# An antibody Fv against a clostridial eL8-family protein

A cysteine set among three glutamates on one helix distinguishes this binding site, which extends across neighboring strands to a nonpolar patch. The target is a ribosomal protein eL8/eL30/eS12/Gadd45 domain-containing protein from Clostridia, and the binder is an antibody Fv. All structures are modelled, so every effect on binding is a prediction, not a measurement.

Target sequence: MENDKALSMLGICRRAGKLSCGHDAAQTAIKHGHAMLCLLSSDASERLCEEFERACSSEGRSVPLIKTGYTMQEIGHATSLRSAVLTVDDRGLASRIQTILNIAYGEDNV

Starting Fv: VH: QVQLVQSGAEVKKPGASVKVSCKAFGYNFTEFHIHWVRQAPGQGLEWVGWIRAFNGKTNYAQKFQGRVTMTRDTSISTAYMELSRLRSDDTAVYYCARTNPFSVGPDIWGQGTMVTVSS VL: DIQMTQSPSSVSASVGDRVTIACRASESVFSFLNWYQQRPGKAPQLLIYAAKRLKSGVPSRFSGSGSGTDFTLTINSLQPEDFATYYCQQLKSNRLTFGGGTKLEIK

Backbone model:
């Protein structure tokens, strides 16, 4: 059985206590500056997409927002939590997800 | 090094089919999607569809629905795109490109495969 | 499908110039927009994702801005290697669409 490494990495984030799943938890993580990466399911509603685009870029915040190709069901299988939105709340883990993607910020944030 | 290597150029007659291959090197093939994008001479980029390497699920652009089949062989880290009932306006360079579902689209591209359809 | 419109279709510029390229979506794509560079005879390369985030290794003279329907790519102080065609591409839907491209030519 072949595993999707990006989905498995979300499971690792959850077990480490560094994944905020669902609307209220993700909003709180973004508002309080804990969110390092925000992910939307492919089936996230347009209202949810609009809301989190505003949240990730409001009040001087610059949290990366990515709409994934995975449904809530697929994310739920990997993380045990069906969510249309989630945040990765650790810089190292968020960086590892982005490295797996072979997509990083241009210049580093040192 | 991460790269995608495509099969060589093809010359076809109208009504034929073509199958282009895309072999992945330097990364775990099943962790990424493969997109197919074509570019007619002097024209822009046109998305054909994608395949999830992990499970073979596909999504095709409506224009190609019914004429395109995307497959993969995970044992040799290779994706395929077959386009049937070719016509002259299918003449293009066909690119494969990978993406992770947690990314925003294609990031590593193959070198392209020229498919020429002429009578 | 979401139509992506780029302007201008071509621009002539000199090394050292600042160039701005526009992209408009037929409906809001929020921040789910990429920019690609395609040099002559080469495959496209990702420059910018999520409207304004530079891909690793992309020089800081490139920048992206915008959200919703209106986006721009700016190149400050053009270099010889920047003469290429640039494409925007939306990722709001599972059915990707590209802009028509903007060809940047050396004067």
């Amino acid at each position: 059985m072949e595993n999707d490494k990006a989905l498995s990495m979300l499971g690792i984030c959850r077990r480490a206590g560094k994944l905020s799943c669902g609307h209220d938890a993700a909003q709180t993580a973004i508002k309080h500056g804990h969110a390092m990466l925000c992910l939307l399911s492919s089936d996230a509603s347009e209202r949810l997409c609009e809301e989190f685009e505003r949240a990730c870029s409001s009040e001087g915040r610059s949290v990366p927002l990515i709409k994934t190709g995975y449904t809530m069901q697929e994310i739920g299988h990997a993380t045990s939590l069906r969510s249309a939105v989630l945040t990765v709340d650790d810089r190292g883990l968020a960086s590892r997800i982005q490295t797996i993607l072979n997509i990083a910020y241009g210049e580093d944030n040192v | 090094q991460v790269q995608l290597v495509q099969s060589g150029a093809e010359v076809k007659k109208p009504g034929a089919s073509v199958k282009v291959s895309c072999k992945a090197f330097g990364y775990n093939f099943t962790e990424f999607h493969i997109h197919w994008v074509r570019q007619a001479p002097g024209q822009g980029l046109e998305w054909v569809g994608w395949i999830r390497a992990f499970n073979g699920k596909t999504n095709y652009a409506q224009k190609f629905q019914g004429r395109v089949t995307m497959t993969r062989d995970t044992s040799i880290s290779t994706a395929y795109m077959e386009l049937s009932r070719l016509r002259s306006d299918d003449t293009a360079v066909y690119y494969c490109a990978r993406t992770n579902p947690f990314s925003v689209g294609p990031d590593i591209w193959g070198q392209g495969t020229m498919v020429t359809v002429s009578s | 499908d979401i139509q992506m419109t780029q302007s201008p279709s071509s621009v002539s510029a000199s090394v050292g110039d600042r160039v701005t390229i526009a992209c408009r979506a037929s409906e809001s794509v929020f921040s789910f927009l990429n920019w690609y560079q395609q040099r002559p005879g080469k495959a496209p390369q990702l420059l910018i994702y999520a409207a304004k985030r530079l891909k690793s290794g992309v020089p800081s003279r490139f920048s992206g801005s915008g959200s919703g329907t209106d986006f721009t790519l700016t190149i400050n102080s053009l270099q010889p290697e920047d003469f290429a065609t640039y494409y925007c591409q939306q990722l709001k839907s599972n059915r990707l669409t590209f802009g028509g491209g903007t060809k940047l030519e050396i004067k």

Numbering runs sequentially along each chain. Binder residues are labelled heavy or light, and all others belong to the target. Initially, the light chain covers the helix bearing Cys49, while CDR-H3 reaches the patch around Tyr70 and Leu101. Each candidate is built on, and compared with, the best design so far, called the parent sequence.

## The heavy loops and the Cys49 helix

The first candidate has serine in place of heavy Arg52, leucine in place of heavy Asn100 and lysine in place of heavy Ser103. The arginine, in CDR-H2, forms a salt bridge with Glu74 and hydrogen-bonds to the Gly69 backbone. In CDR-H3, the asparagine rests on Leu101 and the serine grazes Lys67 and Leu101. The calculation strongly disfavors this set and yields no reliable binding arrangement. Losing the arginine's polar bonds may contribute.

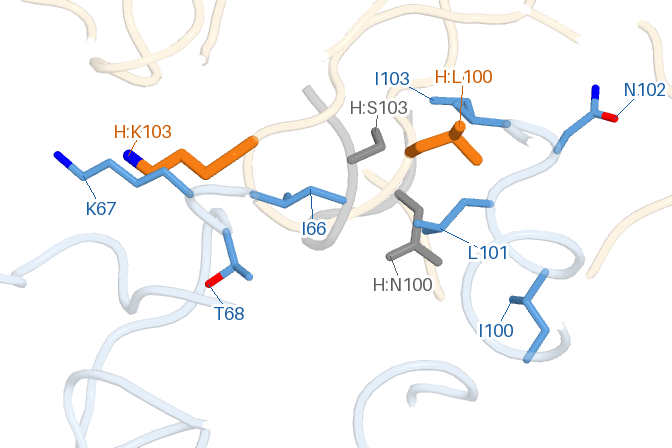
Lysine in place of heavy Ser103 and leucine in place of heavy Asn100, overlaid on the parent pose, with old side chains gray, new ones orange and target residues, including Lys67 and Leu101, blue. Each close-up shows one of several predicted models, with close polar atoms joined by dashes; only those that persist from model to model count as bonds in the text.

Arginine in place of light Ser31 alters a CDR-L1 residue that just reaches Glu53. This candidate is far less likely to bind, by the model, and cannot be placed with confidence. The added bulk may outweigh any attraction to the glutamate.

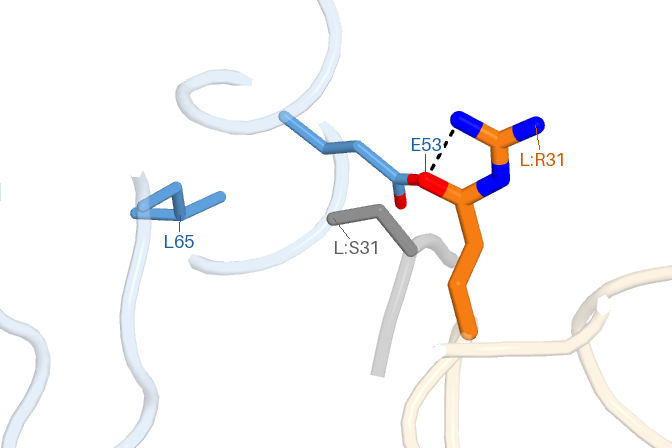
Arginine in place of light Ser31, near target Glu53 and Leu65.

Next comes arginine in place of light Phe30, whose ring lies against Cys49, Glu50 and Glu53. The modelled interface deteriorates sharply, leaving no dependable pose. Despite its acidic surroundings, this spot appears to call for packing more than charge pairing.

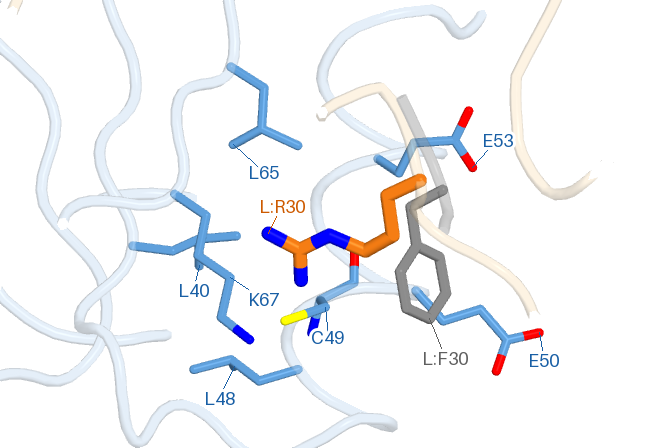
Arginine in place of light Phe30, overlaid on the parent pose by target Cys49, Glu50 and Glu53.

## The nonpolar patch and its edges

One candidate combines tryptophan in place of heavy Phe32, valine in place of heavy Phe102 and aspartate in place of light Ser56. Heavy Phe32 grazes Ile100, heavy Phe102 nestles among Ala6, Leu10, Thr68, Tyr70 and Leu101, and light Ser56 meets Ala104. The predicted outcome is essentially unchanged, and the parent sequence stays. The tryptophan still only grazes Ile100, the valine retains just Thr68, and the aspartate has no lasting partner. A new contact between heavy Phe54 and Asp4 may offset the losses.

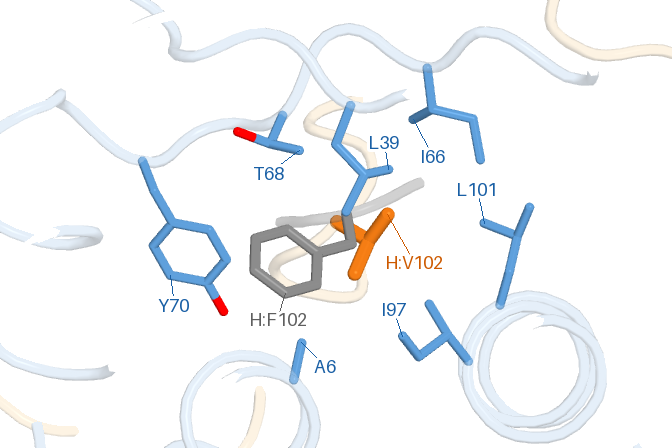
Valine in place of heavy Phe102, among target Ala6, Thr68, Tyr70 and Leu101.

Leucine in place of heavy Phe102, on the same patch, comes with glutamate in place of heavy Asp107, which skims Leu101 and Asn102, and lysine in place of light Ser31, beside Glu53. By the model, binding becomes much less likely, and the pose is uncertain. The lysine is a suspect, since arginine alone at that position has a similar effect.

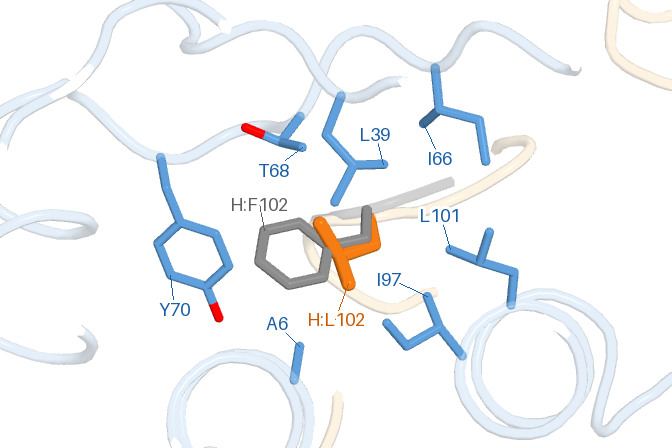
Leucine in place of heavy Phe102, with target Ala6, Leu39, Tyr70 and Leu101.

## The Cys49 helix and CDR-H3

The next candidate carries leucine in place of light Phe30 on the helix, valine in place of light Ala50, which brushes Leu65, and leucine in place of light Lys92. That CDR-L3 lysine lies along Glu46 in a salt bridge, and its backbone hydrogen-bonds to Lys67. The combination is heavily disfavored by the calculation. No trustworthy pose remains to show which substitution is responsible.

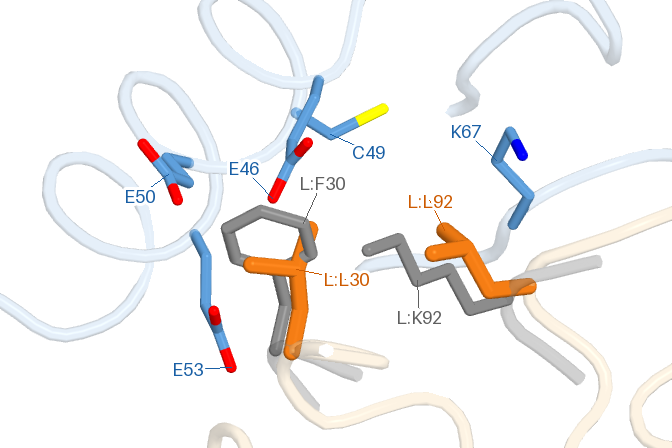
Leucines in place of light Phe30 and light Lys92, near target Glu46, Cys49 and Lys67.

Tryptophan in place of heavy Arg52, the partner of Gly69 and Glu74, joins tyrosine in place of heavy Pro101 and lysine in place of light Phe30 on the helix. The proline touches Tyr70 and shares a backbone hydrogen bond with Gly69. The modelled interface deteriorates severely, with no settled arrangement. A lost salt bridge, a reshaped loop or charge against the helix could each contribute.

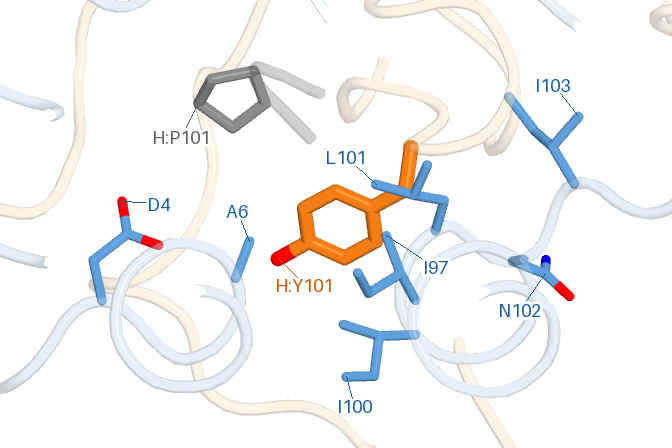
Tyrosine in place of heavy Pro101, overlaid on the parent pose near target Asp4, Ala6 and Leu101.

Another candidate has histidine in place of heavy Asn100, valine in place of light Phe30 and methionine in place of light Lys92, altering contacts with Leu101, the Cys49 surface and Glu46, respectively. The modelled interface improves, and all three substitutions enter the parent sequence. In a shifted pose, the histidine reaches Ala6 as well as Leu101, and the valine keeps the ring's three partners. The methionine gives up the salt bridge but lies against Glu46, Cys49 and Lys67, preserving the backbone bond. Heavy Phe54 gains Asp4 and light Ser31 settles onto Glu53, while light Tyr49 leaves Ile103 and light Arg53 leaves Pro64. Better-fitting packing is a plausible cause, although no substitution can be credited alone.

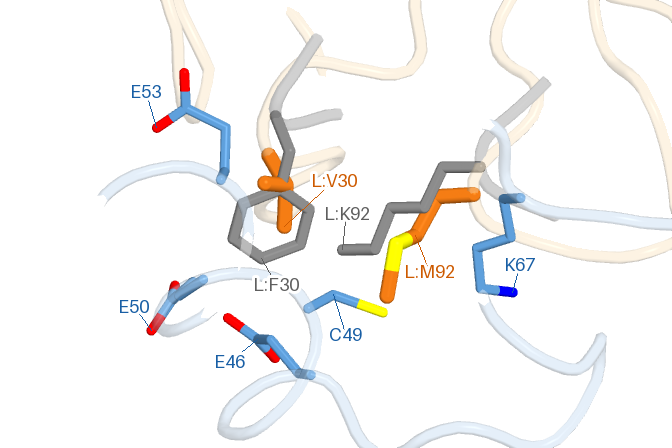
Valine in place of light Phe30 and methionine in place of light Lys92, by target Glu46, Cys49, Glu53 and Lys67.

Leucine in place of heavy Phe102 now appears alone, at a ring that touches Ala6, Leu10, Leu39, Thr68, Tyr70 and Leu101. The candidate is about as likely to bind, by the model, and is not retained. Leucine loses Leu10 and Leu39 but keeps the rest, which apparently suffices.

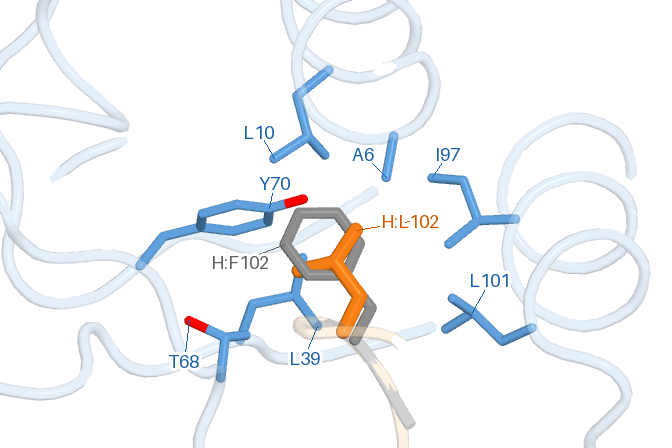
Leucine in place of heavy Phe102, among target Leu10, Leu39, Tyr70 and Leu101.

Asparagine in place of heavy Lys57, which grazes Glu74, accompanies histidine in place of light Val30 on the helix and leucine in place of light Tyr49. This framework tyrosine now rests on Ala104 and Tyr105 and hydrogen-bonds to their backbone. The calculation strongly disfavors the candidate and leaves its placement unresolved. Leucine cannot make the tyrosine's side-chain hydrogen bonds, and histidine may fit the helix poorly.

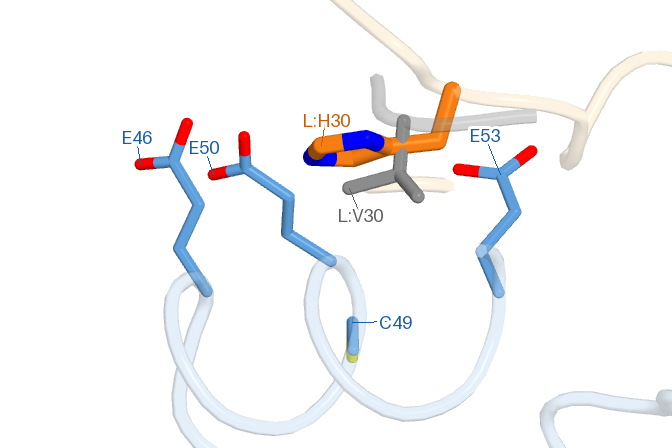
Histidine in place of light Val30, facing target Cys49, Glu50 and Glu53.

With threonine in place of heavy Phe102 on the nonpolar patch, the modelled interface deteriorates greatly. No credible pose emerges. Similarly sized valine is tolerated, albeit in another background, so the hydroxyl is a likelier problem than the lost bulk.

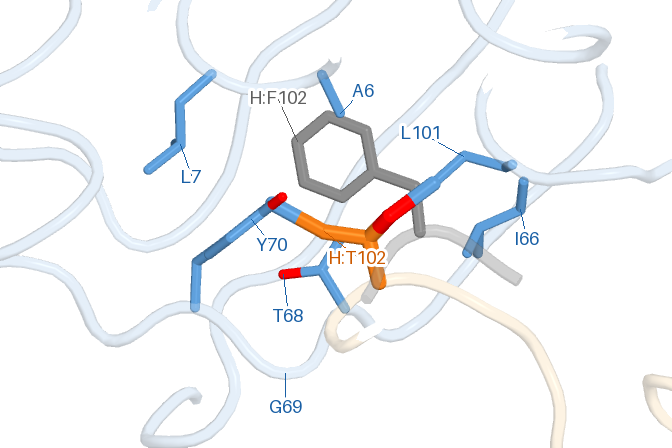
Threonine in place of heavy Phe102, near target Ala6, Thr68, Tyr70 and Leu101.

Serine in place of light Val30 changes the residue covering Cys49, Glu50 and Glu53. The Fv becomes far less likely to bind, by the model. Serine hydrogen-bonds to Glu53, which seems a poor exchange for the lost packing.

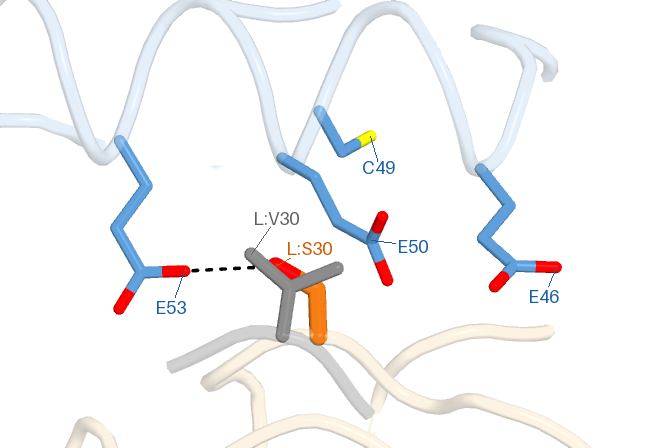
Serine in place of light Val30, beside target Cys49, Glu50 and Glu53.

Serine in place of light Met92 shortens the side chain spanning Glu46, Cys49 and Lys67. It is disfavored by the calculation. Only a faint contact with Lys67 survives, suggesting that reach matters here.

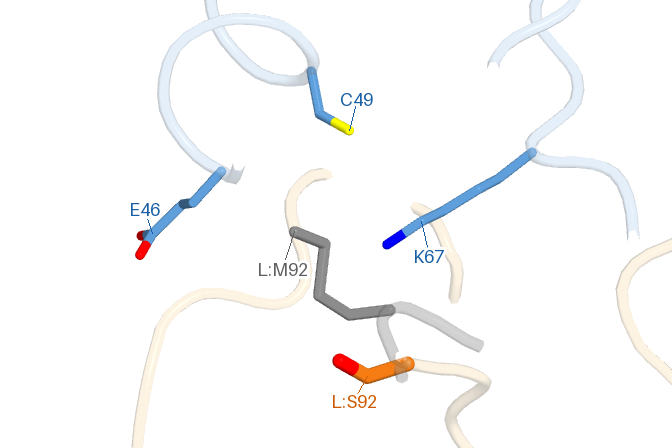
Serine in place of light Met92, with target Glu46, Cys49 and Lys67.

Phenylalanine in place of light Val30 restores the starting residue against Cys49, Glu50 and Glu53. The modelled interface deteriorates sharply, and the complex has no reliable geometry. The ring may no longer fit alongside light Met92 in the shifted pose.

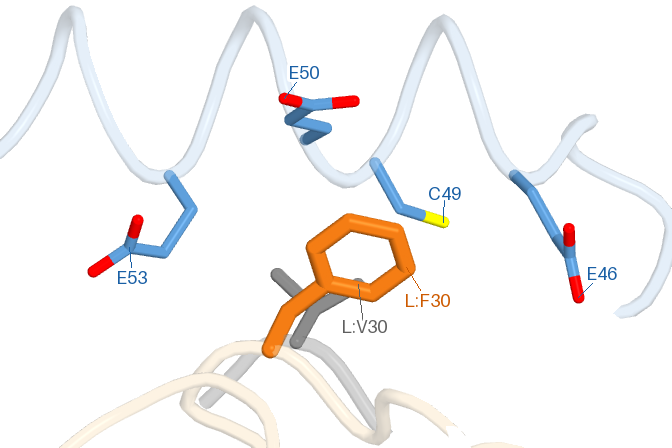
Phenylalanine in place of light Val30, by target Glu46, Cys49 and Glu53.

## CDR-H2 and its neighbors

Asparagine in place of heavy Arg52 is combined with glutamine in place of heavy His100 and histidine in place of light Ser31. The arginine holds Gly69 and Glu74, heavy His100 touches Ala6 and Leu101, and the serine meets Glu53. The candidate is much less likely to bind, by the model, and lacks a convincing pose. Lost polar bonds or crowding near Glu53 might explain this.

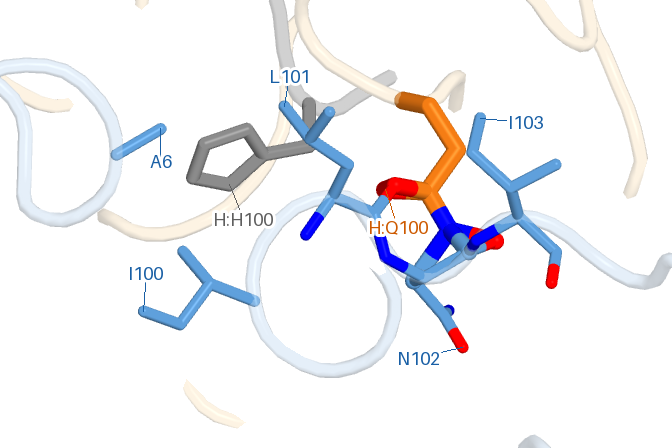
Glutamine in place of heavy His100, near target Ala6, Ile100 and Leu101.

Valine in place of heavy Asn55 alters a CDR-H2 residue with no consistent target contact. The modelled interface improves greatly, and this becomes the parent sequence. The valine lies against Asn3 and Asp4, and the pose shifts. Heavy Arg52 gains packing with Asp4 and Tyr70, and heavy Phe32 with Ile100. Heavy Glu31 loses its contact and salt bridge with Lys5, and heavy Pro101 its backbone bond to Gly69. The compact nonpolar side chain probably helps seat the loop on the target's N-terminal segment.

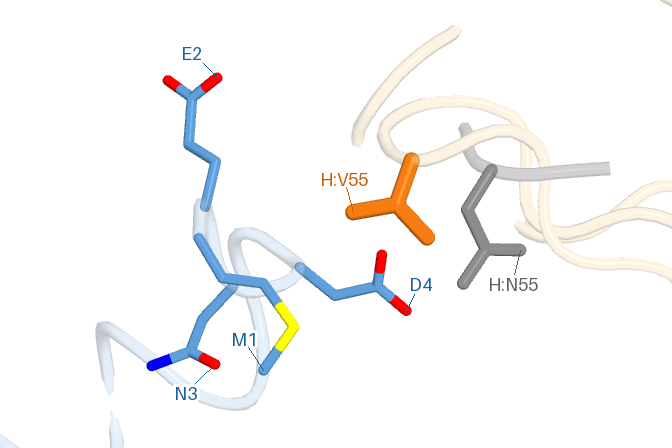
Valine in place of heavy Asn55, alongside target Glu2, Asn3 and Asp4.

## CDR-L3 and the Lys67 to Gly69 segment

Tyrosine in place of light Leu91 enlarges a residue that scarcely reaches Lys67. The calculation disfavors it. The ring does meet Lys67, heavy His100 gains Ile100, and heavy Ser103 trades Leu101 for packing and a hydrogen bond with Tyr105. However, heavy Phe32 loses Ile100 and heavy Arg52 loses Asp4, so distant losses may outweigh the gains.

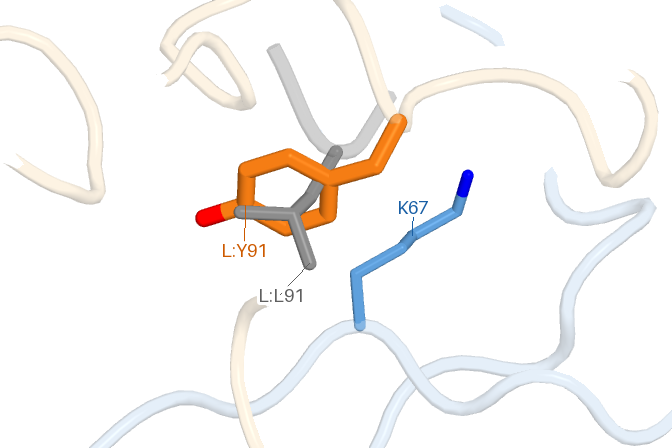
Tyrosine in place of light Leu91, next to target Lys67.

Phenylalanine in place of heavy His33 comes with serine in place of light Asn94 and proline in place of light Leu96. The histidine skims Asp4 and Tyr70, the asparagine hydrogen-bonds to Ser42 and touches Gly69, and the leucine has no stable contact. Binding is far less likely, by the model. The phenylalanine meets Gly69, but neither new light residue engages the target steadily. Heavy Pro101 regains its Gly69 bond and light Met92 its Lys67 packing, while heavy Arg52 loses Asp4 and Gly69 and heavy Phe32 loses Ile100. Disrupted bonding around Ser42 and Gly69 is a possible cause.

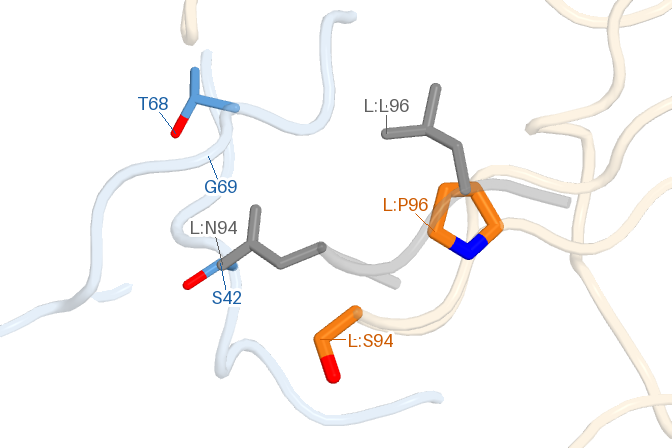
Serine in place of light Asn94 and proline in place of light Leu96, near target Ser42, Thr68 and Gly69.

## The whole interface

The best design has valine in place of heavy Asn55, histidine in place of heavy Asn100, valine in place of light Phe30 and methionine in place of light Lys92. The calculation strongly favors it over the starting Fv and predicts its interface with confidence.

Final Fv: VH: QVQLVQSGAEVKKPGASVKVSCKAFGYNFTEFHIHWVRQAPGQGLEWVGWIRAFVGKTNYAQKFQGRVTMTRDTSISTAYMELSRLRSDDTAVYYCARTHPFSVGPDIWGQGTMVTVSS VL: DIQMTQSPSSVSASVGDRVTIACRASESVVSFLNWYQQRPGKAPQLLIYAAKRLKSGVPSRFSGSGSGTDFTLTINSLQPEDFATYYCQQLMSNRLTFGGGTKLEIK

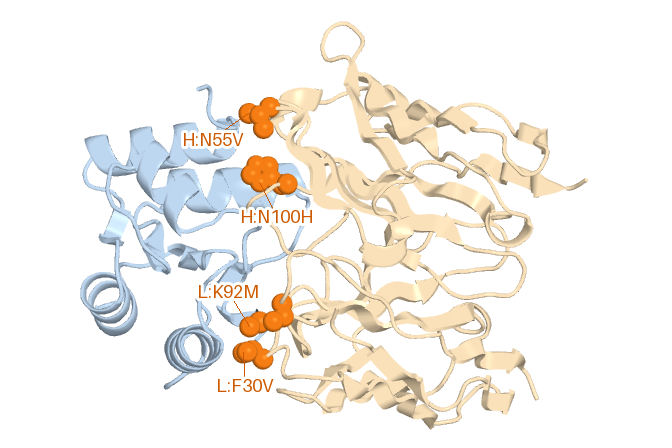
The final complex, with the target pale blue, the binder pale orange and side chains that differ from the start as orange spheres.

The predictions favor nonpolar packing of suitable size in three regions. At Asn3 and Asp4, heavy Val55 gives the only gain traced to a single substitution. On the Tyr70 and Leu101 patch, heavy position 102 accepts phenylalanine or leucine, and valine in one combination. On the Cys49 helix, the favored pairing is compact light Val30 with long light Met92, introduced together with heavy His100.

The predictions also favor keeping light Ser31 small. They support retaining the polar bonds of heavy Arg52 and light Asn94, though only through combined substitutions. They argue against arginine at light position 30 or 31 despite the nearby glutamates, small polar residues at heavy position 102 or light positions 30 and 92, and, in the improved background, phenylalanine at light position 30 or tyrosine at light position 91.